The target was a histidine kinase from Actinomycetota, possibly a single domain of it.

Target sequence: MLTDRGLDAAVSGLAERCPVPVAVDIDVDPRPPGAIETAAYYVVAESLTNVGKHAGARSAAVEIHRDGPQLSIEVRDDGHGGASRTPGSGLEGLAQRVEALDGSLTIASPPGGPTIVRAELPCAS

Starting nanobody, numbered sequentially along the chain: QVQLVESGGGLVQAGGSLRLSCAASGSIFRKYSTGWYRQAPGKQRELVAAIFARGLTMYADSVKGRFTLSRDNAKNTVYLQMNSLKPEDTAVYYCNVSAREIYWGQGTQVTVSS

Computed backbone of the complex, before any changes:
């Protein structure tokens, strides 16, 4: 789906499979380079998986857009927080992949919530 | 680095309305998501409404149709219009900006009497 239809279609598919409602807004024209697009997809996939497994969330939202030379991704849920980049976690592995592309991934998940995963990936315009 | 100032709280009768404002220092406001959370005594802080950099919104189910979040990027301010208020809406309301860290305001009390 990602290769054939781009990030909007692929992320919308992830949102449909999430056990809670997910609002999606994606504006990534022109289409990102394949490696960047794939990394953005996995940021959303892992974040929404965590919404379904851990958060006690009732809803989530995904926004992806170009911000100058960067692609910005934010996933937020309304759950009770407590997520982190622990060694061996899916979030830590994802952060390492994002960082290998000269991007950044940050997670803010205080006790009581929210959980916010933000990534920025180089996407020269 | 980011300072947030909430205003507009107060005491209101059930069925009434209030409008909360949150003014942010600096220009990073438009690049990041912002929103309102609330905490009632003895409860965990919970989402009320959030708005993303490009205008995508989230609302708690308990406030959908009654509360409207909007943002004025020229004034670095987010607003929460609260209509049809219920005693269950009584809480301290906190605004936030979610940059690399989550910055929180000091909170504004909303009390809805029956």
């Amino acid at each position: 789906m990602l290769t054939d239809r781009g990030l909007d279609a692929a992320v919308s598919g992830l949102a449909e499979r999430c056990p809670v409602p997910v609002a999606v807004d994606i504006d990534v024209d022109p289409r990102p380079p394949g490696a960047i697009e794939t990394a953005a997809y996995y940021v959303v996939a892992e974040s929404l998986t965590n919404v379904g497994k851990h958060a006690g969330a009732r809803s989530a939202a995904v926004e992806i857009h170009r911000d100058g030379p960067q692609l910005s991704i934010e996933v937020r849920d309304d759950g009770h927080g407590g997520a982190s980049r622990t060694p061996g976690s899916g979030l830590e592995g994802l952060a390492q992949r994002v960082e290998a592309l000269d991007g950044s991934l940050t997670i803010a998940s205080p006790p009581g919530g929210p959980t916010i995963v933000r990534a920025e990936l180089p996407c020269a315009s | 680095q980011v300072q947030l100032v909430e205003s507009g709280g107060g005491l209101v009768q059930a069925g009434g309305s209030l409008r909360l404002s949150c003014a942010a220092s600096g220009s990073i406001f438009r690049k990041y998501s912002t929103g309102w959370y609330r905490q009632a005594p003895g409860k965990q802080r919970e989402l009320v409404a959030a708005i993303f950099a490009r205008g995508l919104t989230m609302y708690a189910d308990s406030v959908k149709g009654r509360f409207t979040l909007s943002r004025d990027n020229a004034k670095n301010t987010v607003y929460l219009q609260m209509n049809s208020l219920k005693p269950e809406d009584t809480a301290v309301y906190y605004c936030n900006v979610s940059a690399r860290e989550i910055y929180w305001g000091q909170g504004t009390q909303v009390t809805v009497s029956s």

Every effect reported here rests on a computed assessment of a predicted interface, so neither structures nor outcomes were measured.

## Trial 1: F52Y and A53S

In the binder's CDR2 loop, F52 lay against target residues A61, E63, E74 and R76, while the backbone of A53 hydrogen-bonded to E63. The predicted effect was strongly negative. No reliable binding pose emerged, perhaps because the added hydroxyls were hard to accommodate. The starting design remained the parent sequence.

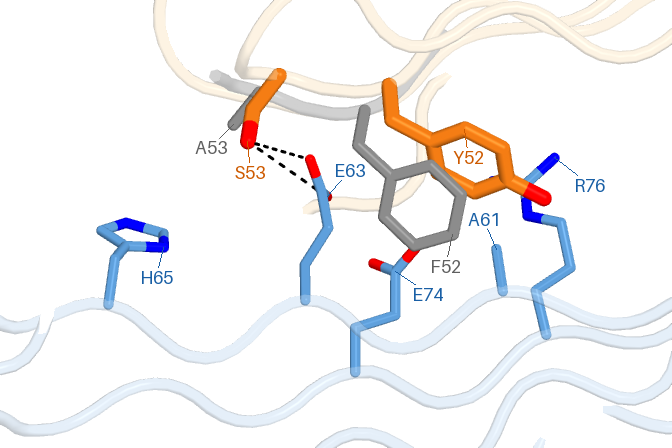
F52Y and A53S near target E63, E74 and R76, with old side chains gray, new ones orange and target residues blue. Only one of the repeated predictions is pictured each time, with dashes for its possible hydrogen bonds; the text goes by what most predictions agree on, which may be fewer bonds.

## Trial 2: S33E and M58D

The binder's S33, in CDR1, hydrogen-bonded to target E74 and R76, and its M58 covered target A60, A61, R76 and D77. The calculation heavily disfavored this pair. The binder's placement became uncertain, possibly because the new acids were repelled by E74 and D77.

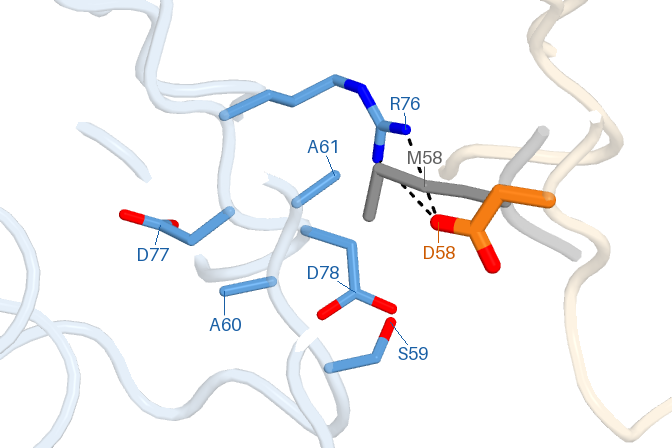
M58D beside target A60, A61, R76 and D77.

## Trial 3: Y32D and L56H

Binder Y32 rested against target R118, and binder L56 against target A23 and D25. These substitutions were predicted to diminish binding. D32 formed a salt bridge with R118 and hydrogen bonds appeared elsewhere, but H56 only grazed D25, and binder R54 lost its hold on target E63. Looser CDR2 packing may have outweighed the polar gains.

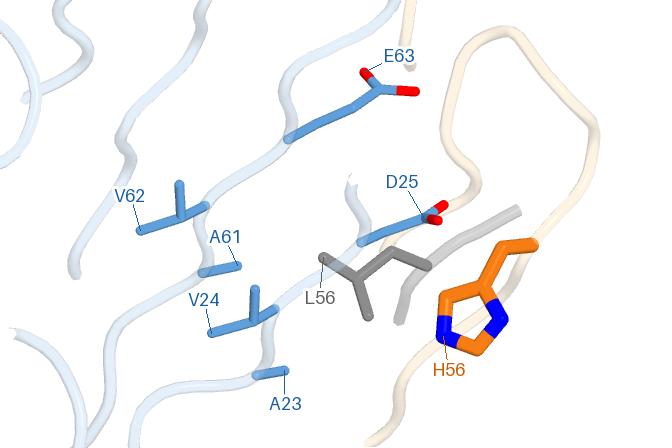
L56H beside target A23, D25 and E63.

## Trial 4: A99V and I102V

In the binder's CDR3, A99 scarcely reached target R118, while I102 contacted target A108, P114 and I116. The variant came out ahead in the prediction and became the parent sequence. V102 now sat against target P110, and the backbones of binder S98 and V99 hydrogen-bonded to R118, suggesting a better-seated loop.

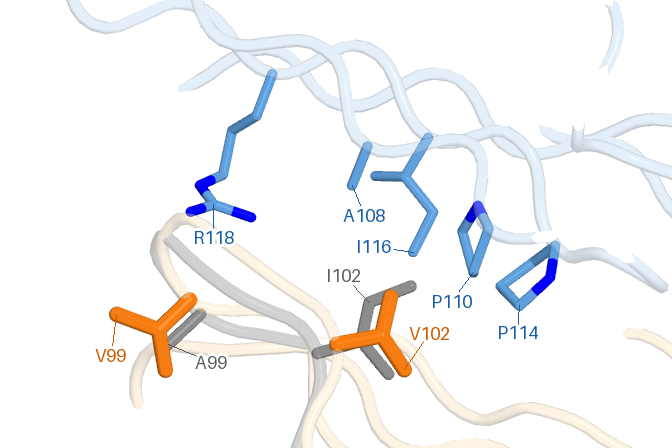
A99V and I102V with target A108, P110, P114, I116 and R118.

## Trial 5: F52L and R100E

Binder F52 occupied the patch of target A61, E63, E74 and R76, while binder R100 brushed target T106 and A108. Predicted binding was essentially unchanged, and neither substitution was kept. L52 reached the same partners, so an aromatic ring seemed dispensable. E100 stayed peripheral, and added CDR2 contacts brought no evident net benefit.

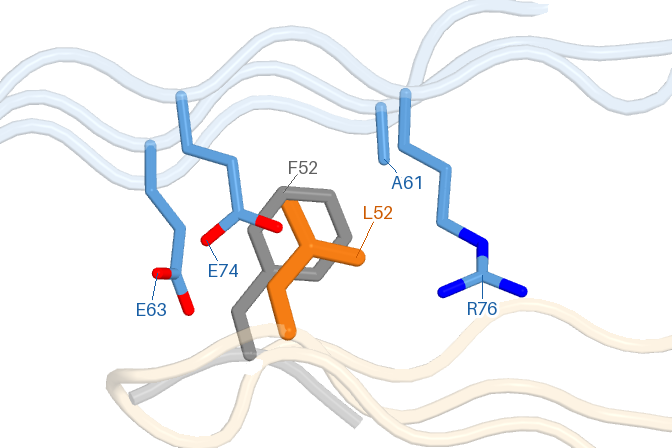
F52L among target A61, E63, E74 and R76.

## Trial 6: L56A and S98N

The binder's L56 touched target A23, D25 and E63, and its S98 backbone hydrogen-bonded to target R118. The change was computed to be highly unfavorable. Although N98 added a hydrogen bond to target T106, A56 retained only a glancing contact with D25. Alanine was probably too short to replace leucine's packing, though N98 may have contributed.

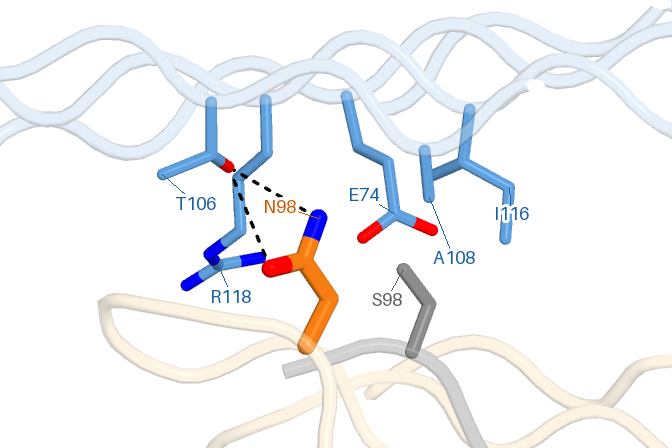
S98N near target T106, I116 and R118.

## Trial 7: F52Q and L56G

Together, binder F52 and L56 covered the target's strands from A23 and D25 across to E74 and R76. Replacing both was predicted to diminish binding sharply. The complex could not be modelled with confidence, plausibly because a polar glutamine and a bare glycine offered too little hydrophobic surface.

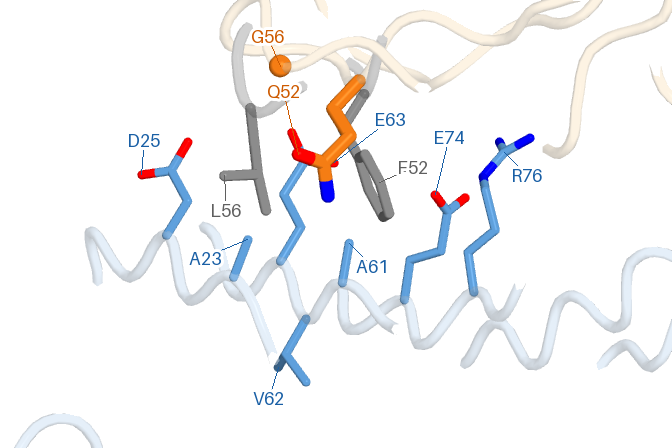
F52Q and L56G with target A23, D25, A61, E63, E74 and R76.

## Trial 8: F52L and S98G

Binder F52 still lay on target A61, E63, E74 and R76, and binder S98 bonded through its backbone to target R118. The predicted effect was positive, and both substitutions entered the parent sequence.

L52 kept those partners, while G98 merely skimmed target I116. Binder A53 gained a backbone hydrogen bond to target E74, R54 a salt bridge to target D67, and L56 a contact with target A61. Smaller side chains may have let CDR2 settle closer, but neither substitution was tested alone.

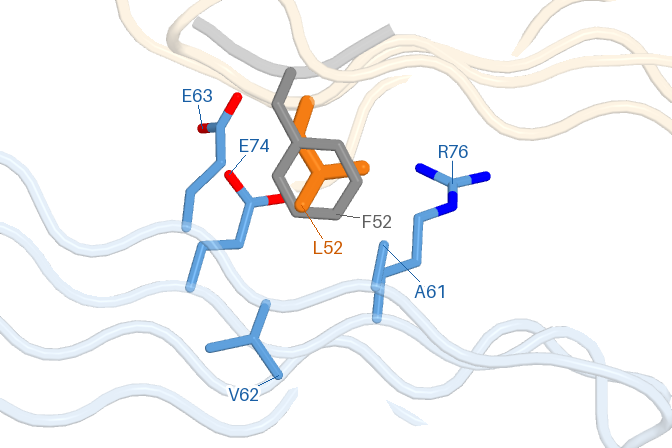
F52L facing target A61, E63, E74 and R76.

## Trial 9: A53V and G98S

The backbone of binder A53 hydrogen-bonded to target E63 and E74, and binder G98 lightly touched target I116. The calculation disfavored the pair. V53 preserved those bonds and S98 bonded to target R118, but binder Y32 lost its packing on that arginine, which may have been a poor exchange.

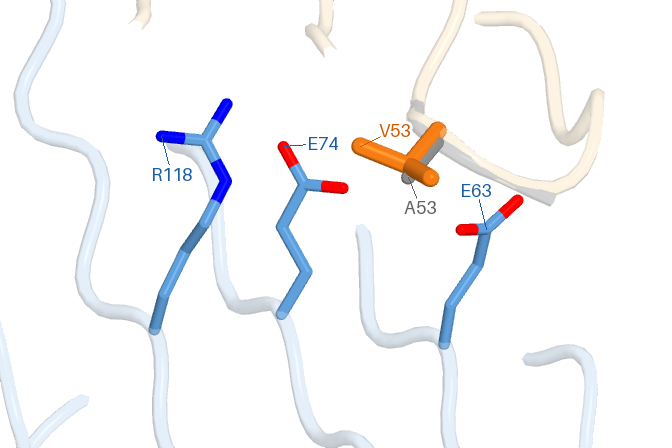
A53V with target E63, E74 and R118.

## Trial 10: A50W and L56M

Binder A50 abutted target R76, while binder L56 spanned target A23, V24, D25, A61 and E63. This variant came out far behind in the prediction. W50 made broad contact around R76, yet M56 kept only V24 and D25, and binder L52 lost target E74 and R76. The bulky tryptophan may have wedged its neighbors away.

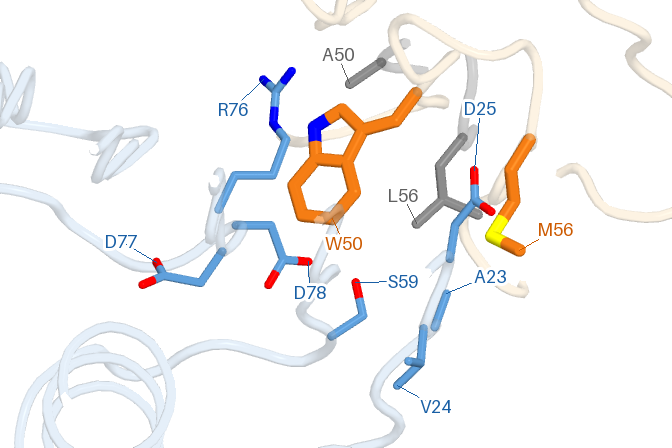
A50W and L56M with target V24, D25, R76, D77 and D78.

## Trial 11: G55E and L56D

Binder G55 and L56 both made backbone hydrogen bonds to target E63, with the leucine also lying against target D25. The computed effect was very unfavorable. No dependable pose was found. Placing carboxylates beside these target acids likely added repulsion while removing hydrophobic packing.

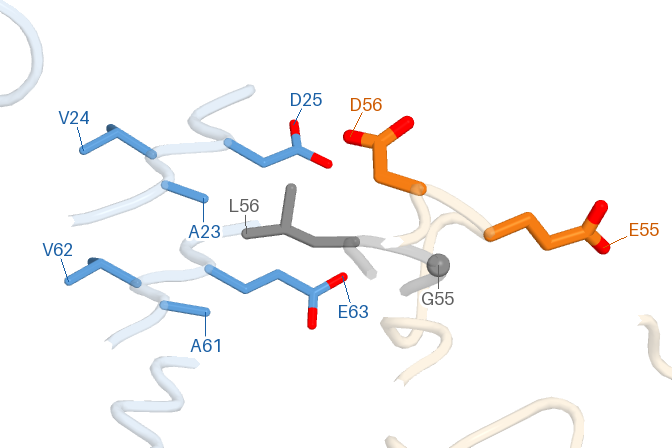
G55E and L56D near target D25 and E63.

## Trial 12: Y32E and E101Y

Binder Y32 leaned on target R118, whereas binder E101 hardly met target A108. The predicted effect was negative. Both new residues made only faint contact, and binder A53 lost its backbone bond to target E63. Tyrosine's flat ring may suit this arginine better than an opposite charge does.

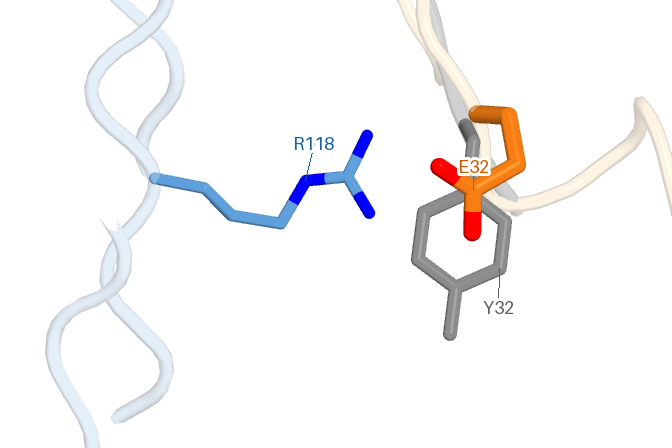
Y32E beside target R118.

## Trial 13: Y32E and R54S

The binder's Y32 contacted target R118, and its R54 lay along target E63 and H65 while pairing with target D67. These substitutions were strongly disfavored by the calculation. The binding orientation became uncertain, perhaps because ring packing and a complementary positive charge were removed together.

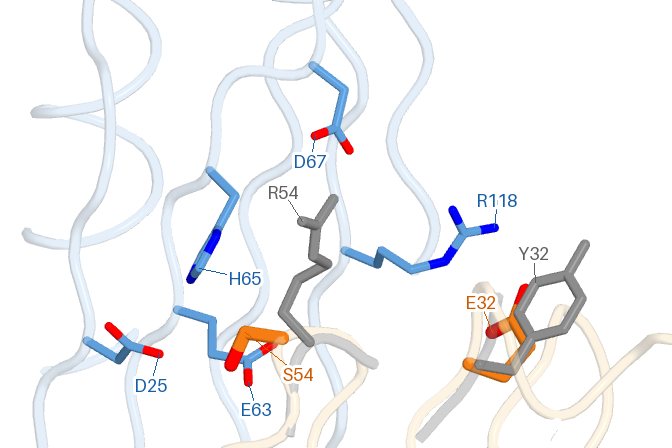
Y32E and R54S, overlaid on the parent sequence's pose, with target E63, H65, D67 and R118.

## Trial 14: G55E and E101Q

Binder G55 offered its backbone to target E63, and binder E101 just reached target A108. The pair came out behind in the prediction. E55 lost the hydrogen bond, binder L52 left target R76, and binder R54 switched its salt bridge from target D67 to D27. The turn may need glycine's flexibility, or tolerate no acid beside E63.

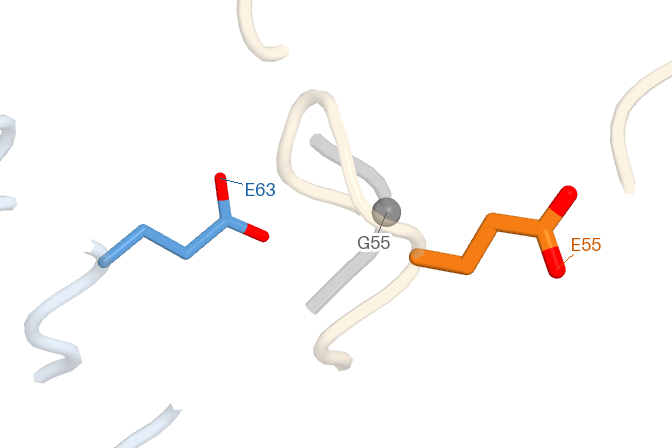
G55E beside target E63.

## Trial 15: I28V and T34S

In the binder's CDR1, I28 had no consistent target contact, and T34 only brushed target R76. These substitutions were predicted to boost binding and joined the parent sequence. The contacts stayed essentially the same and did not explain the gain.

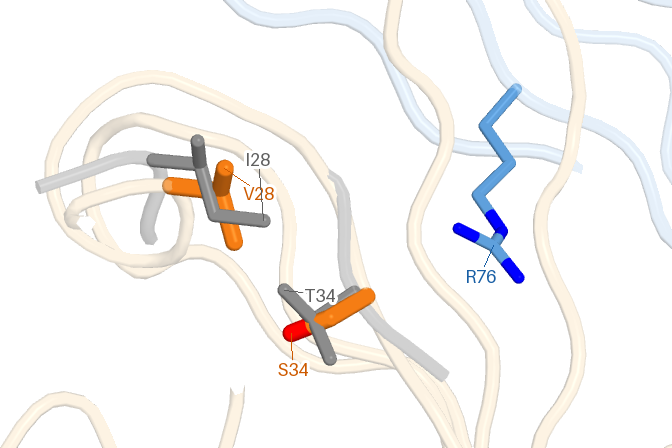
I28V and T34S with target R76.

## Trial 16: L56F and G98S

Binder L56 nestled among target A23, V24, D25, A61 and E63, while binder G98 grazed target I116. The predicted effect was strongly negative. F56 kept leucine's partners, but binder Y32 lost target R118 and binder M58 lost target R76. Extra bulk at either substituted position could have shifted the fit.

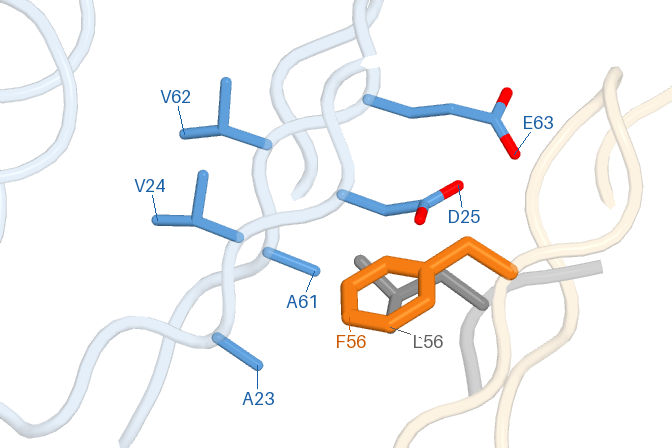
L56F among target A23, V24, D25, A61 and E63.

## The resulting design

The best design came from trial 15. It carried I28V, T34S, F52L, S98G, A99V and I102V, and came out far ahead of the start in the prediction, with a confidently modelled interface.

Final sequence: QVQLVESGGGLVQAGGSLRLSCAASGSVFRKYSSGWYRQAPGKQRELVAAILARGLTMYADSVKGRFTLSRDNAKNTVYLQMNSLKPEDTAVYYCNVGVREVYWGQGTQVTVSS

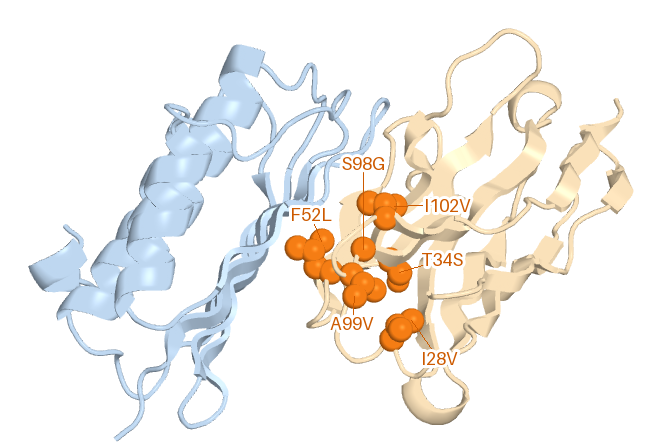
The final complex, with the target pale blue, the binder pale orange and substituted side chains as orange spheres.

## What this target wants

The predictions favored a close fit between the binder's CDR2 and the target's strands. That meant medium-sized hydrophobic side chains at binder L52, L56 and M58, a small A50, and compact A53 and G55 presenting their backbones to target E63. Binder R54 supplied a positive charge for target D67.

Around this core, the favored design used small, polar S33 to hydrogen-bond with target E74 and R76, N96 to bond with target R76, and aromatic Y32 against target R118. Binder Y37, V102 and W104 gave target P114 a nonpolar surface, while binder position 98 was glycine.

Because substitutions came in pairs, individual preferences remain inferences. Still, the predictions argued against acids at binder positions 32, 33, 55, 56 and 58, and against bulk at 50. Every variant that replaced binder L56 fell behind, even when new contacts appeared elsewhere.